# A nanobody against methionine–tRNA ligase, one mutation at a time

A lysine on a surface strand of methionine–tRNA ligase stood out at this binding site. Its charged tip offered the nanobody a hydrogen bond and a salt bridge, while its long side chain gave aromatic rings something to lie against.

Target sequence: MSISYDDFKKLDLRVAKILKIEEIPGKTKIVKGEIDLGDETRDVIIGGAEFYEPEDLIGKTVIVVANLEPKKMAGVESNAMLLAADVNDKPFWLSVDPKVEPGTQIK

Starting nanobody: EVQLVESGGGLVQPGGSLTLSCAASGFAVSNYNMAWYRQAPGKKRELVAYILTDDWINYMKSVKGRFTISRDNAKNSVYLQMNSLRAEDTAVYYCAAWTLYYSGEYWGQGTLVTVSS

Here is the predicted structure of the unmutated complex.
């Protein structure tokens, strides 16, 4: 099934940087992250936490979709998602050269 | 015991400059991610600028080109040089430090910057 270019353009895709990671009590597969989106910071849920150490995440340049409908999970409201290649439920997050500023639009 | 102490705030006219200082004790600033946040009356606290442990630096869009963050390991301090100040920069400015986990996040008490003619 194909989508139109206009449908694709509805996505707010941006470069972001992970600033902080917080463990969620009782959760081993997700963490709460604070990301730099250039014009604001935002809290997001990050999956695949069982595969990585916090030092693998903090400071990482990532690609996010920033205009998802808000969803509350584990007490955290999240309306953005890090994009990743999914290899057997282990995420490999998409990135760009770290010199690209957070908030830069992805087209 | 960990302490962050901000200083350098005050009253300044639009277009003026100020330098904020954040003196740390109880840890080495070279080992922590450091940031400046600000909170204007009636608004949520917002990030202004940060410097990570690998010396990556970024600024929020509203201050980019006008503010400069720096770290002085010898003085165990972080600075925010604020130039071309505007009325909307009026806020209490906070220094913050964190490592791999939020449980180690530390905050100063803040320093007031007022930009008014």
């Amino acid at each position: 099934m194909s989508i139109s270019y206009d449908d694709f353009k509805k996505l707010d895709l941006r470069v972001a940087k992970i600033l902080k990671i917080e463990e969620i009590p009782g959760k081993t597969k997700i963490v709460k992250g604070e990301i730099d989106l250039g014009d604001e910071t935002r809290d997001v849920i990050i999956g695949g936490a069982e595969f990585y150490e916090p030092e693998d995440l903090i400071g990482k340049t990532v690609i996010v979709v920033a205009n998802l409908e808000p969803k509350k999970m584990a007490g955290v409201e999240s309306n953005a998602m890090l994009l990743a290649a999914d290899v057997n439920d282990k995420p490999f997050w998409l990135s760009v050269d770290p010199k690209v500023e957070p908030g830069t639009q992805i087209k | 015991e960990v302490q962050l102490v901000e200083s350098g705030g005050g009253l300044v006219q639009p277009g003026g400059s100020l330098t904020l200082s954040c003196a740390a004790s109880g840890f080495a600033v070279s080992n922590y991610n450091m940031a400046w946040y600000r909170q204007a009356p009636g608004k949520k606290r917002e990030l202004v600028a940060y410097i990570l442990t690998d010396d990556w630096i970024n600024y929020m869009k509203s201050v980019k080109g006008r503010f400069t963050i720096s770290r002085d390991n010898a003085k165990n301090s972080v600075y925010l040089q604020m130039n071309s100040l505007r009325a909307e920069d009026t806020a209490v400015y906070y220094c913050a430090a964190w490592t791999l986990y939020y449980s180690g996040e530390y905050w100063g008490q803040g320093t007031l910057v007022t930009v008014s003619s």

None of these nanobodies was made or assayed, and every structure and outcome was computed. Numbering runs sequentially along each chain and follows no antibody scheme.

In the starting model that lysine, target Lys20, met binder Tyr37, Trp98, Tyr102 and Glu105. The binder's CDR2 covered target Lys17, Leu19 and Asp36, its CDR3 reached the target helix bearing Pro54 and Glu55, and its framework touched nearby target loops. Each mutant was compared with the baseline, meaning the best design up to that point.

## Leu52Phe

Binder Leu52, in CDR2, rested against target Lys17. With phenylalanine in its place, the modelled interaction got much stronger, and the mutant became the baseline.

The ring kept that contact and also reached target Leu19 and Gly59, so broader coverage of the strands may have helped. CDR3 contacts shifted too, with binder Tyr101 leaving target Glu23 and Pro54, so the cause need not have been purely local.

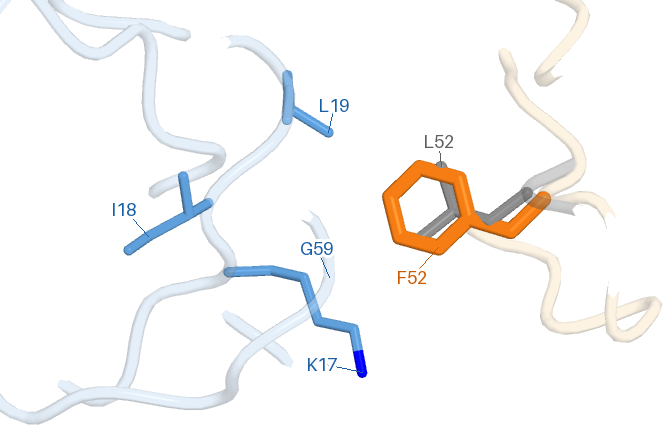
Leu52Phe, with the old side chain in gray, the new one in orange, and target Lys17, Ile18, Leu19 and Gly59 in blue. These views use one predicted model apiece and draw its polar contacts as dashes; the discussion ignores those that don't recur across predictions.

## Tyr50Val

Tyr50, in the binder's CDR2, lay against target Leu19 and Asp36 and hydrogen-bonded to the aspartate. The valine mutant underperformed by a wide margin in silico and was set aside.

No reliable bound arrangement emerged, leaving its contacts unknown. Valine has neither a long reach nor a hydroxyl, so it probably could serve neither of tyrosine's partners.

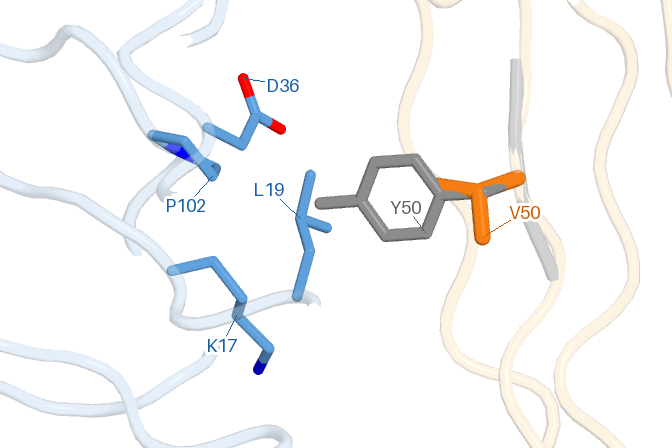
Tyr50Val laid onto the baseline's pose, with target Lys17, Leu19, Asp36 and Pro102.

## Leu100Trp

In the baseline, binder Leu100 of CDR3 touched target Glu55 and Ile58 and shared a backbone-to-backbone hydrogen bond with the glutamate. Tryptophan made the modelled interaction far weaker, so leucine stayed.

Trp100 still leaned on target Glu55 but lost both the hydrogen bond and the contact with Ile58. The bulky indole may have kept the loop from settling against the helix.

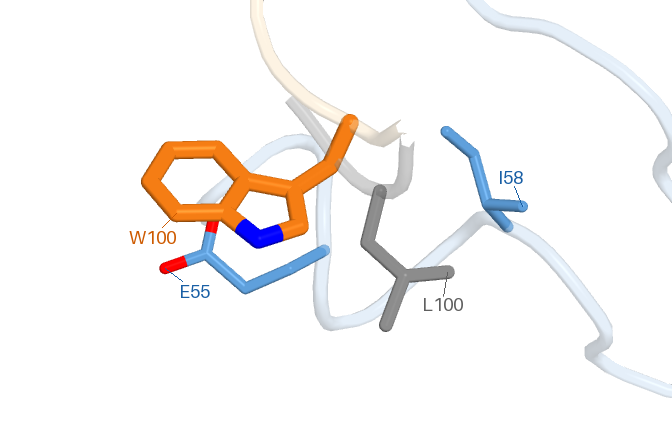
Leu100Trp beside target Glu55 and Ile58.

## Phe52Trp

Binder Phe52 spanned target Lys17, Leu19 and Gly59. When it was enlarged to tryptophan, the mutant heavily underperformed in silico, and the baseline stood.

The complex could not be modelled with confidence. A plausible reading is that the space over these strands admitted a single ring but not a fused pair.

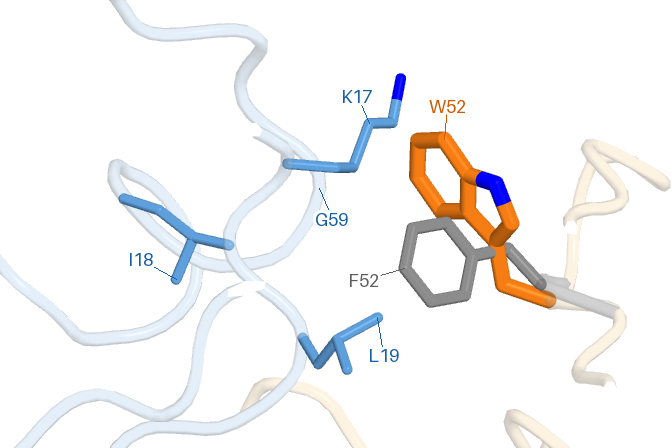
Phe52Trp superimposed on the baseline's pose, near target Lys17, Ile18, Leu19 and Gly59.

## Trp56Tyr

Trp56, in the binder's CDR2, contacted target Lys17 and Pro102. The tyrosine mutant outperformed the baseline in silico, and the mutation was carried forward alongside Leu52Phe.

Tyr56 touched only target Lys17, so the contacts did not explain the gain. Perhaps the smaller ring fitted more easily while still offering the lysine an aromatic face.

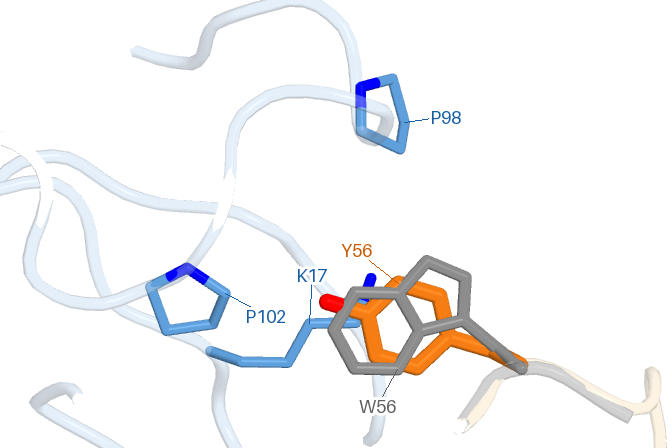
Trp56Tyr with target Lys17, Pro98 and Pro102.

## Tyr50Leu

Leucine replaced binder Tyr50, which had covered target Leu19 and hydrogen-bonded to target Asp36. The modelled interaction became much weaker, and tyrosine was retained.

The mutant's placement on the target was too uncertain to interpret. Leucine is larger than valine but equally unable to form a side-chain hydrogen bond, which suggested that hydrophobic bulk alone was not enough here.

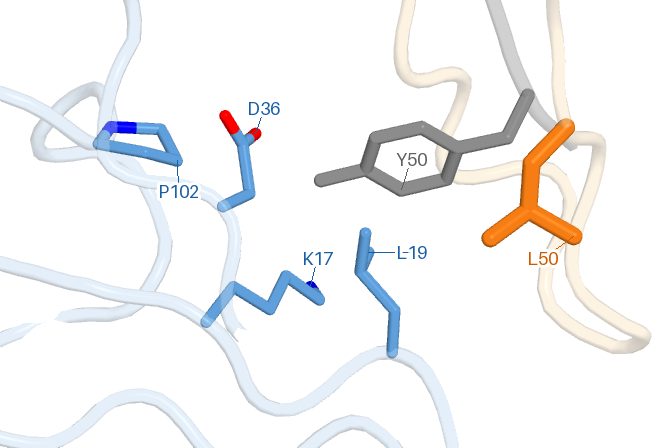
Tyr50Leu among target Lys17, Leu19, Asp36 and Pro102.

## Leu100Asn

Binder Leu100, bonded through its backbone to target Glu55 and touching target Ile58, was changed to asparagine. This strengthened the modelled interaction, and the baseline became Leu52Phe+Trp56Tyr+Leu100Asn.

Asn100 kept the same hydrogen bond and packing partners, so no new contact accounted for the result. Asparagine is close to leucine in size but polar, and it may have better suited a position next to a charged glutamate.

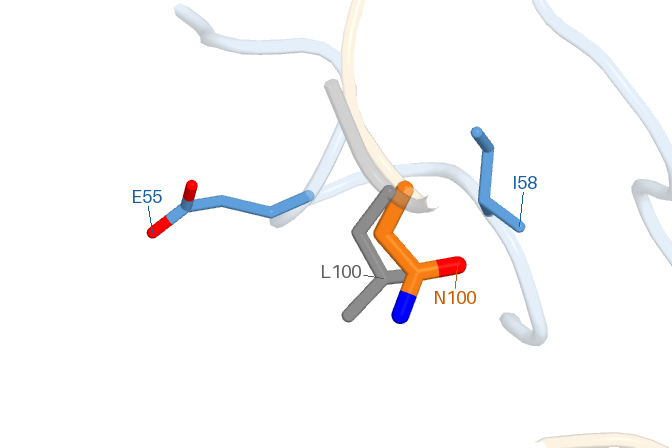
Leu100Asn next to target Glu55 and Ile58.

## Asn58Arg

Asn58 of the binder's CDR2 hydrogen-bonded to target Asp36 and sat against target Pro102. Arginine underperformed it in silico and was not adopted.

Arg58 kept the proline contact and formed salt bridges with target Asp36 and Glu101, while binder Met60 lost touch with target Glu40. Surface salt bridges must repay the cost of displacing water and immobilizing a flexible side chain, and these may have fallen short.

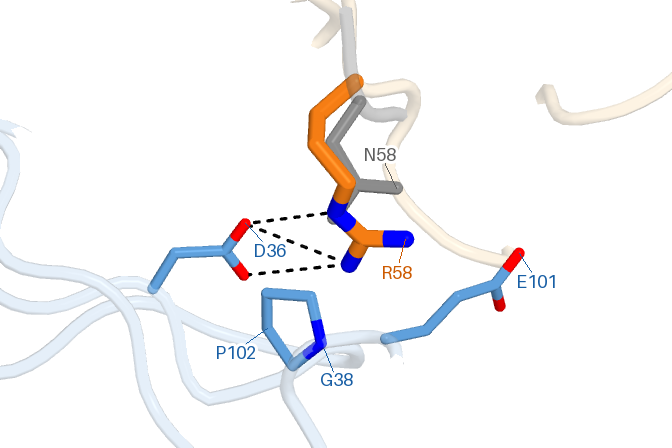
Asn58Arg with target Asp36, Gly38, Glu101 and Pro102.

## Trp98Val

Binder Trp98, in CDR3, lay across target Leu19 and Lys20 and donated a hydrogen bond to the leucine's backbone. Substituting valine greatly weakened the modelled interaction, and the baseline was unchanged.

No dependable structure of the complex was obtained. Valine removed the broad ring and its NH donor together, and either loss could have mattered.

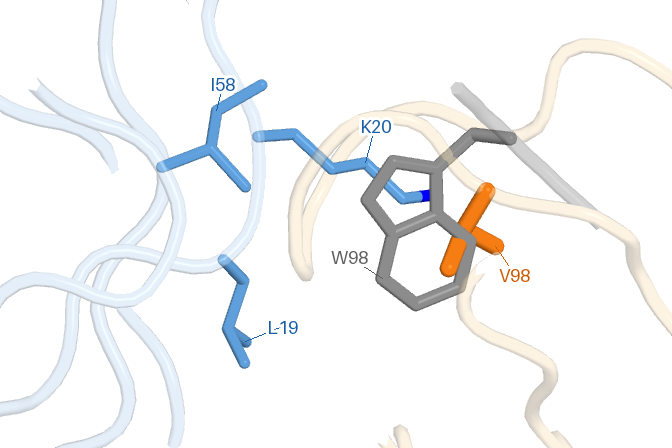
Trp98Val placed on the baseline's pose, with target Leu19, Lys20 and Ile58.

## Tyr56Glu

Binder Tyr56 rested on target Lys17, and this mutation put a negative charge in its place. The modelled interaction got weaker, so tyrosine remained.

Glu56 did form a salt bridge with the lysine, but binder Asn58 lost its hydrogen bond to target Asp36. The charge pair apparently did not make up for the missing ring and the disturbance nearby.

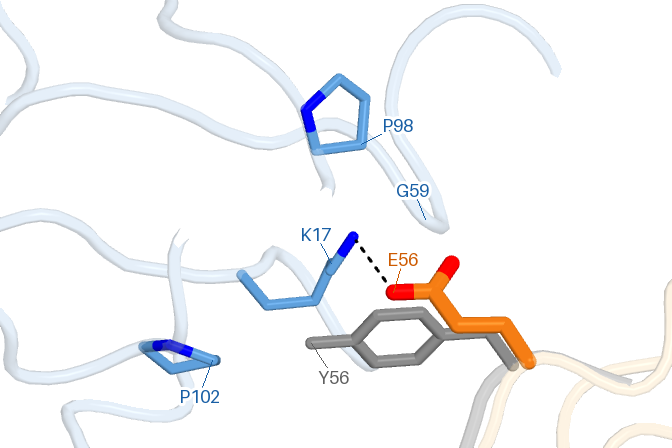
Tyr56Glu near target Lys17, Gly59, Pro98 and Pro102.

## Tyr50His

Histidine, another polar aromatic residue, replaced binder Tyr50 over target Leu19 and Asp36. In silico the mutant underperformed severely, and it was dropped.

As with valine and leucine, its binding geometry remained uncertain. Histidine can donate a hydrogen bond, but it was probably too short to reach the aspartate while covering the leucine.

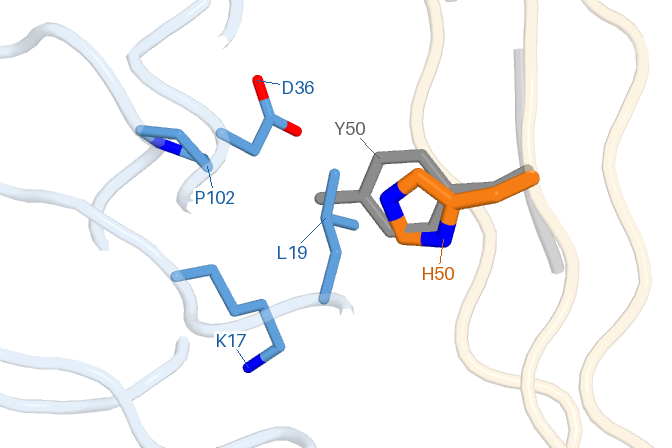
Tyr50His overlaid on the baseline's pose, with target Lys17, Leu19, Asp36 and Pro102.

## Asn100Trp

Binder Asn100 contacted target Glu55 and Ile58 and held the backbone hydrogen bond to the former. With tryptophan there, the modelled interaction was far weaker, and asparagine was kept.

Trp100 touched both partners but lacked the hydrogen bond, and binder Tyr102 came away from target Ile21, Glu22 and Val31. Both tryptophan mutants at this position had lost the same bond, consistent with a large ring displacing the loop.

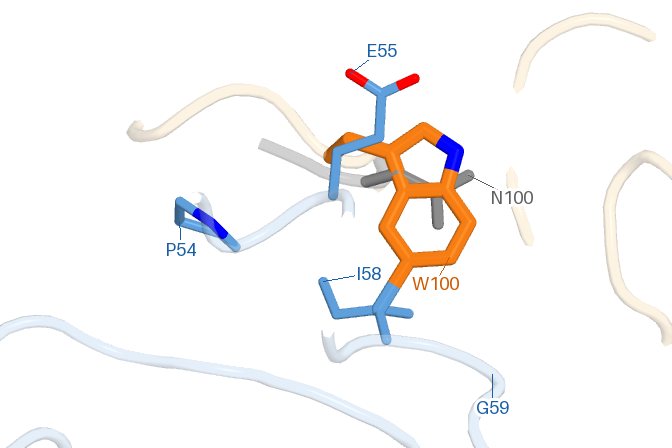
Asn100Trp beside target Pro54, Glu55, Ile58 and Gly59.

## Phe52Leu

Binder Phe52, lying on target Lys17, Leu19 and Gly59, was returned to the original leucine. The mutant performed about the same in silico, and the baseline kept phenylalanine.

Leu52 only grazed those residues, so the contacts did not explain the tie. Phenylalanine's large earlier advantage may have depended on its surroundings, since binder positions 56 and 100 had changed in the meantime. The effects of mutations need not simply add up.

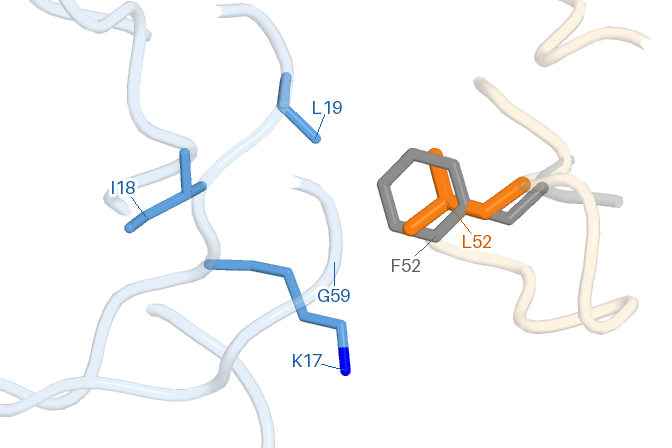
Phe52Leu with target Lys17, Ile18, Leu19 and Gly59.

## Tyr102Trp

Tyr102, in the binder's CDR3, nestled among target Ile21, Glu22, Glu23, Val31 and Pro54. Tryptophan left the modelled interaction essentially unchanged and was not carried forward.

Trp102 met the same target residues. This patch seemed to accept either aromatic side chain without rewarding the larger one.

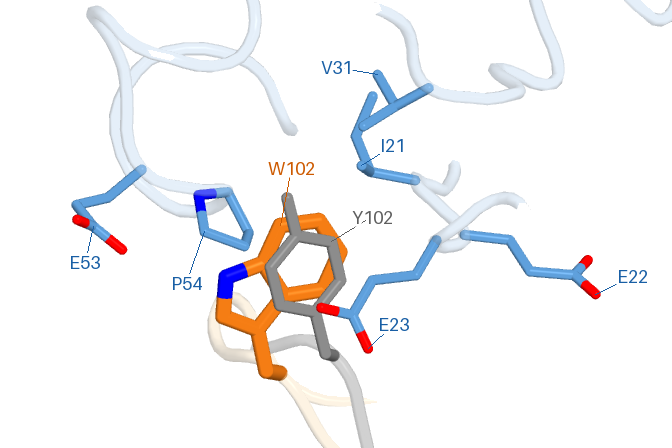
Tyr102Trp among target Ile21, Glu22, Glu23, Val31, Glu53 and Pro54.

## Thr99Ile

Binder Thr99, in CDR3, made only glancing contact with target Ile58. The isoleucine mutant underperformed in silico and was discarded.

Ile99 was just as peripheral, but its neighbours changed. Binder Asn100 lost its backbone bond to target Glu55 and its packing against target Ile58. Binder Tyr102 left target Ile21, while binder Tyr101 gained contact with target Ile21 and Glu22. Threonine may therefore have mattered by shaping the loop.

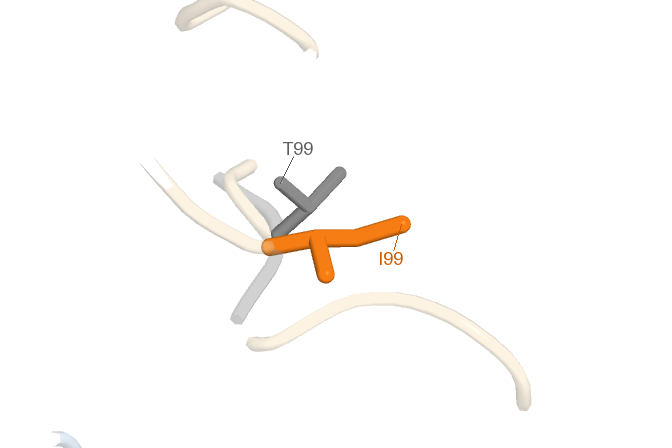
Thr99Ile, with no target residue near enough to be drawn.

## Tyr56Met

Binder Tyr56, whose partner was target Lys17, was exchanged for methionine. A weaker modelled interaction resulted, and the baseline held.

Met56 contacted target Pro98 instead of the lysine. As in the glutamate mutant, binder Asn58 lost its hydrogen bond to target Asp36, hinting that a ring at position 56 helped keep this part of CDR2 in place.

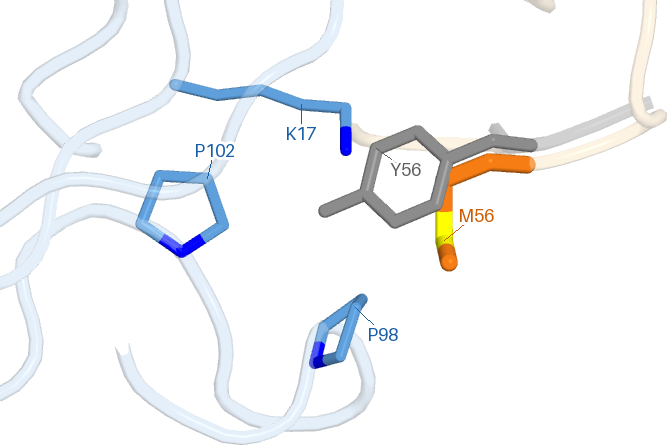
Tyr56Met near target Lys17, Pro98 and Pro102.

## Trp98Tyr

Tyrosine replaced binder Trp98, which had covered target Leu19 and Lys20 and bonded to the leucine's backbone. This mutant underperformed in silico, though less severely than the valine mutant, and tryptophan stayed.

Tyr98 still lay against target Lys20 but lost both the packing and the hydrogen bond at target Leu19. A single ring appeared to do only part of the indole's job.

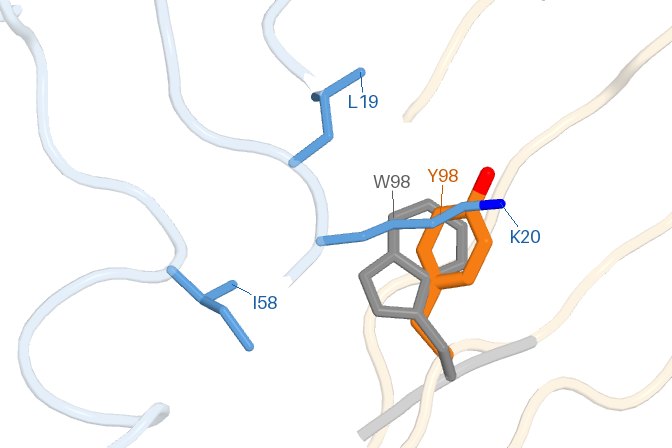
Trp98Tyr with target Leu19, Lys20 and Ile58.

## Leu52Phe+Trp56Tyr+Leu100Asn

The best design overall combined these three mutations and far outperformed the starting nanobody in silico. Its interface was modelled with confidence.

Final sequence: EVQLVESGGGLVQPGGSLTLSCAASGFAVSNYNMAWYRQAPGKKRELVAYIFTDDYINYMKSVKGRFTISRDNAKNSVYLQMNSLRAEDTAVYYCAAWTNYYSGEYWGQGTLVTVSS

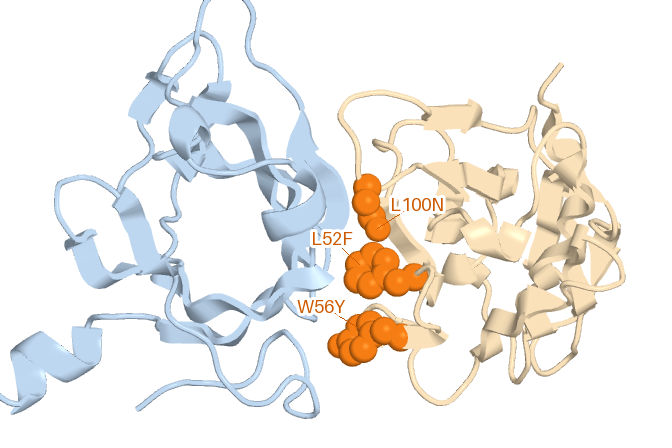
The whole final complex, with the target in pale blue, the binder in pale orange, and the side chains that differ from the start as orange spheres.

## What this target wanted from a binder

The predictions favored aromatic side chains that both covered target Leu19 and made a hydrogen bond: binder Tyr50 to target Asp36, and binder Trp98 to the Leu19 backbone. Every replacement tried at either position weakened the modelled interaction.

Elsewhere in the binder's CDR2, they favored tyrosine at 56 against target Lys17 and asparagine at 58 beside target Asp36. Position 52 suited phenylalanine, although leucine did about as well in the final background. In CDR3, they favored threonine at 99, a compact asparagine at 100 with its backbone bonded to target Glu55, and either tyrosine or tryptophan at 102. Binder Tyr37 and Glu105 engaged target Lys20, and binder Lys64 paired with target Glu101, but these positions were never varied.

The predictions argued against tryptophan at binder positions 52 and 100, methionine at 56 and isoleucine at 99. They also disfavored glutamate at 56 and arginine at 58, where trading existing contacts for new salt bridges left the modelled interaction weaker.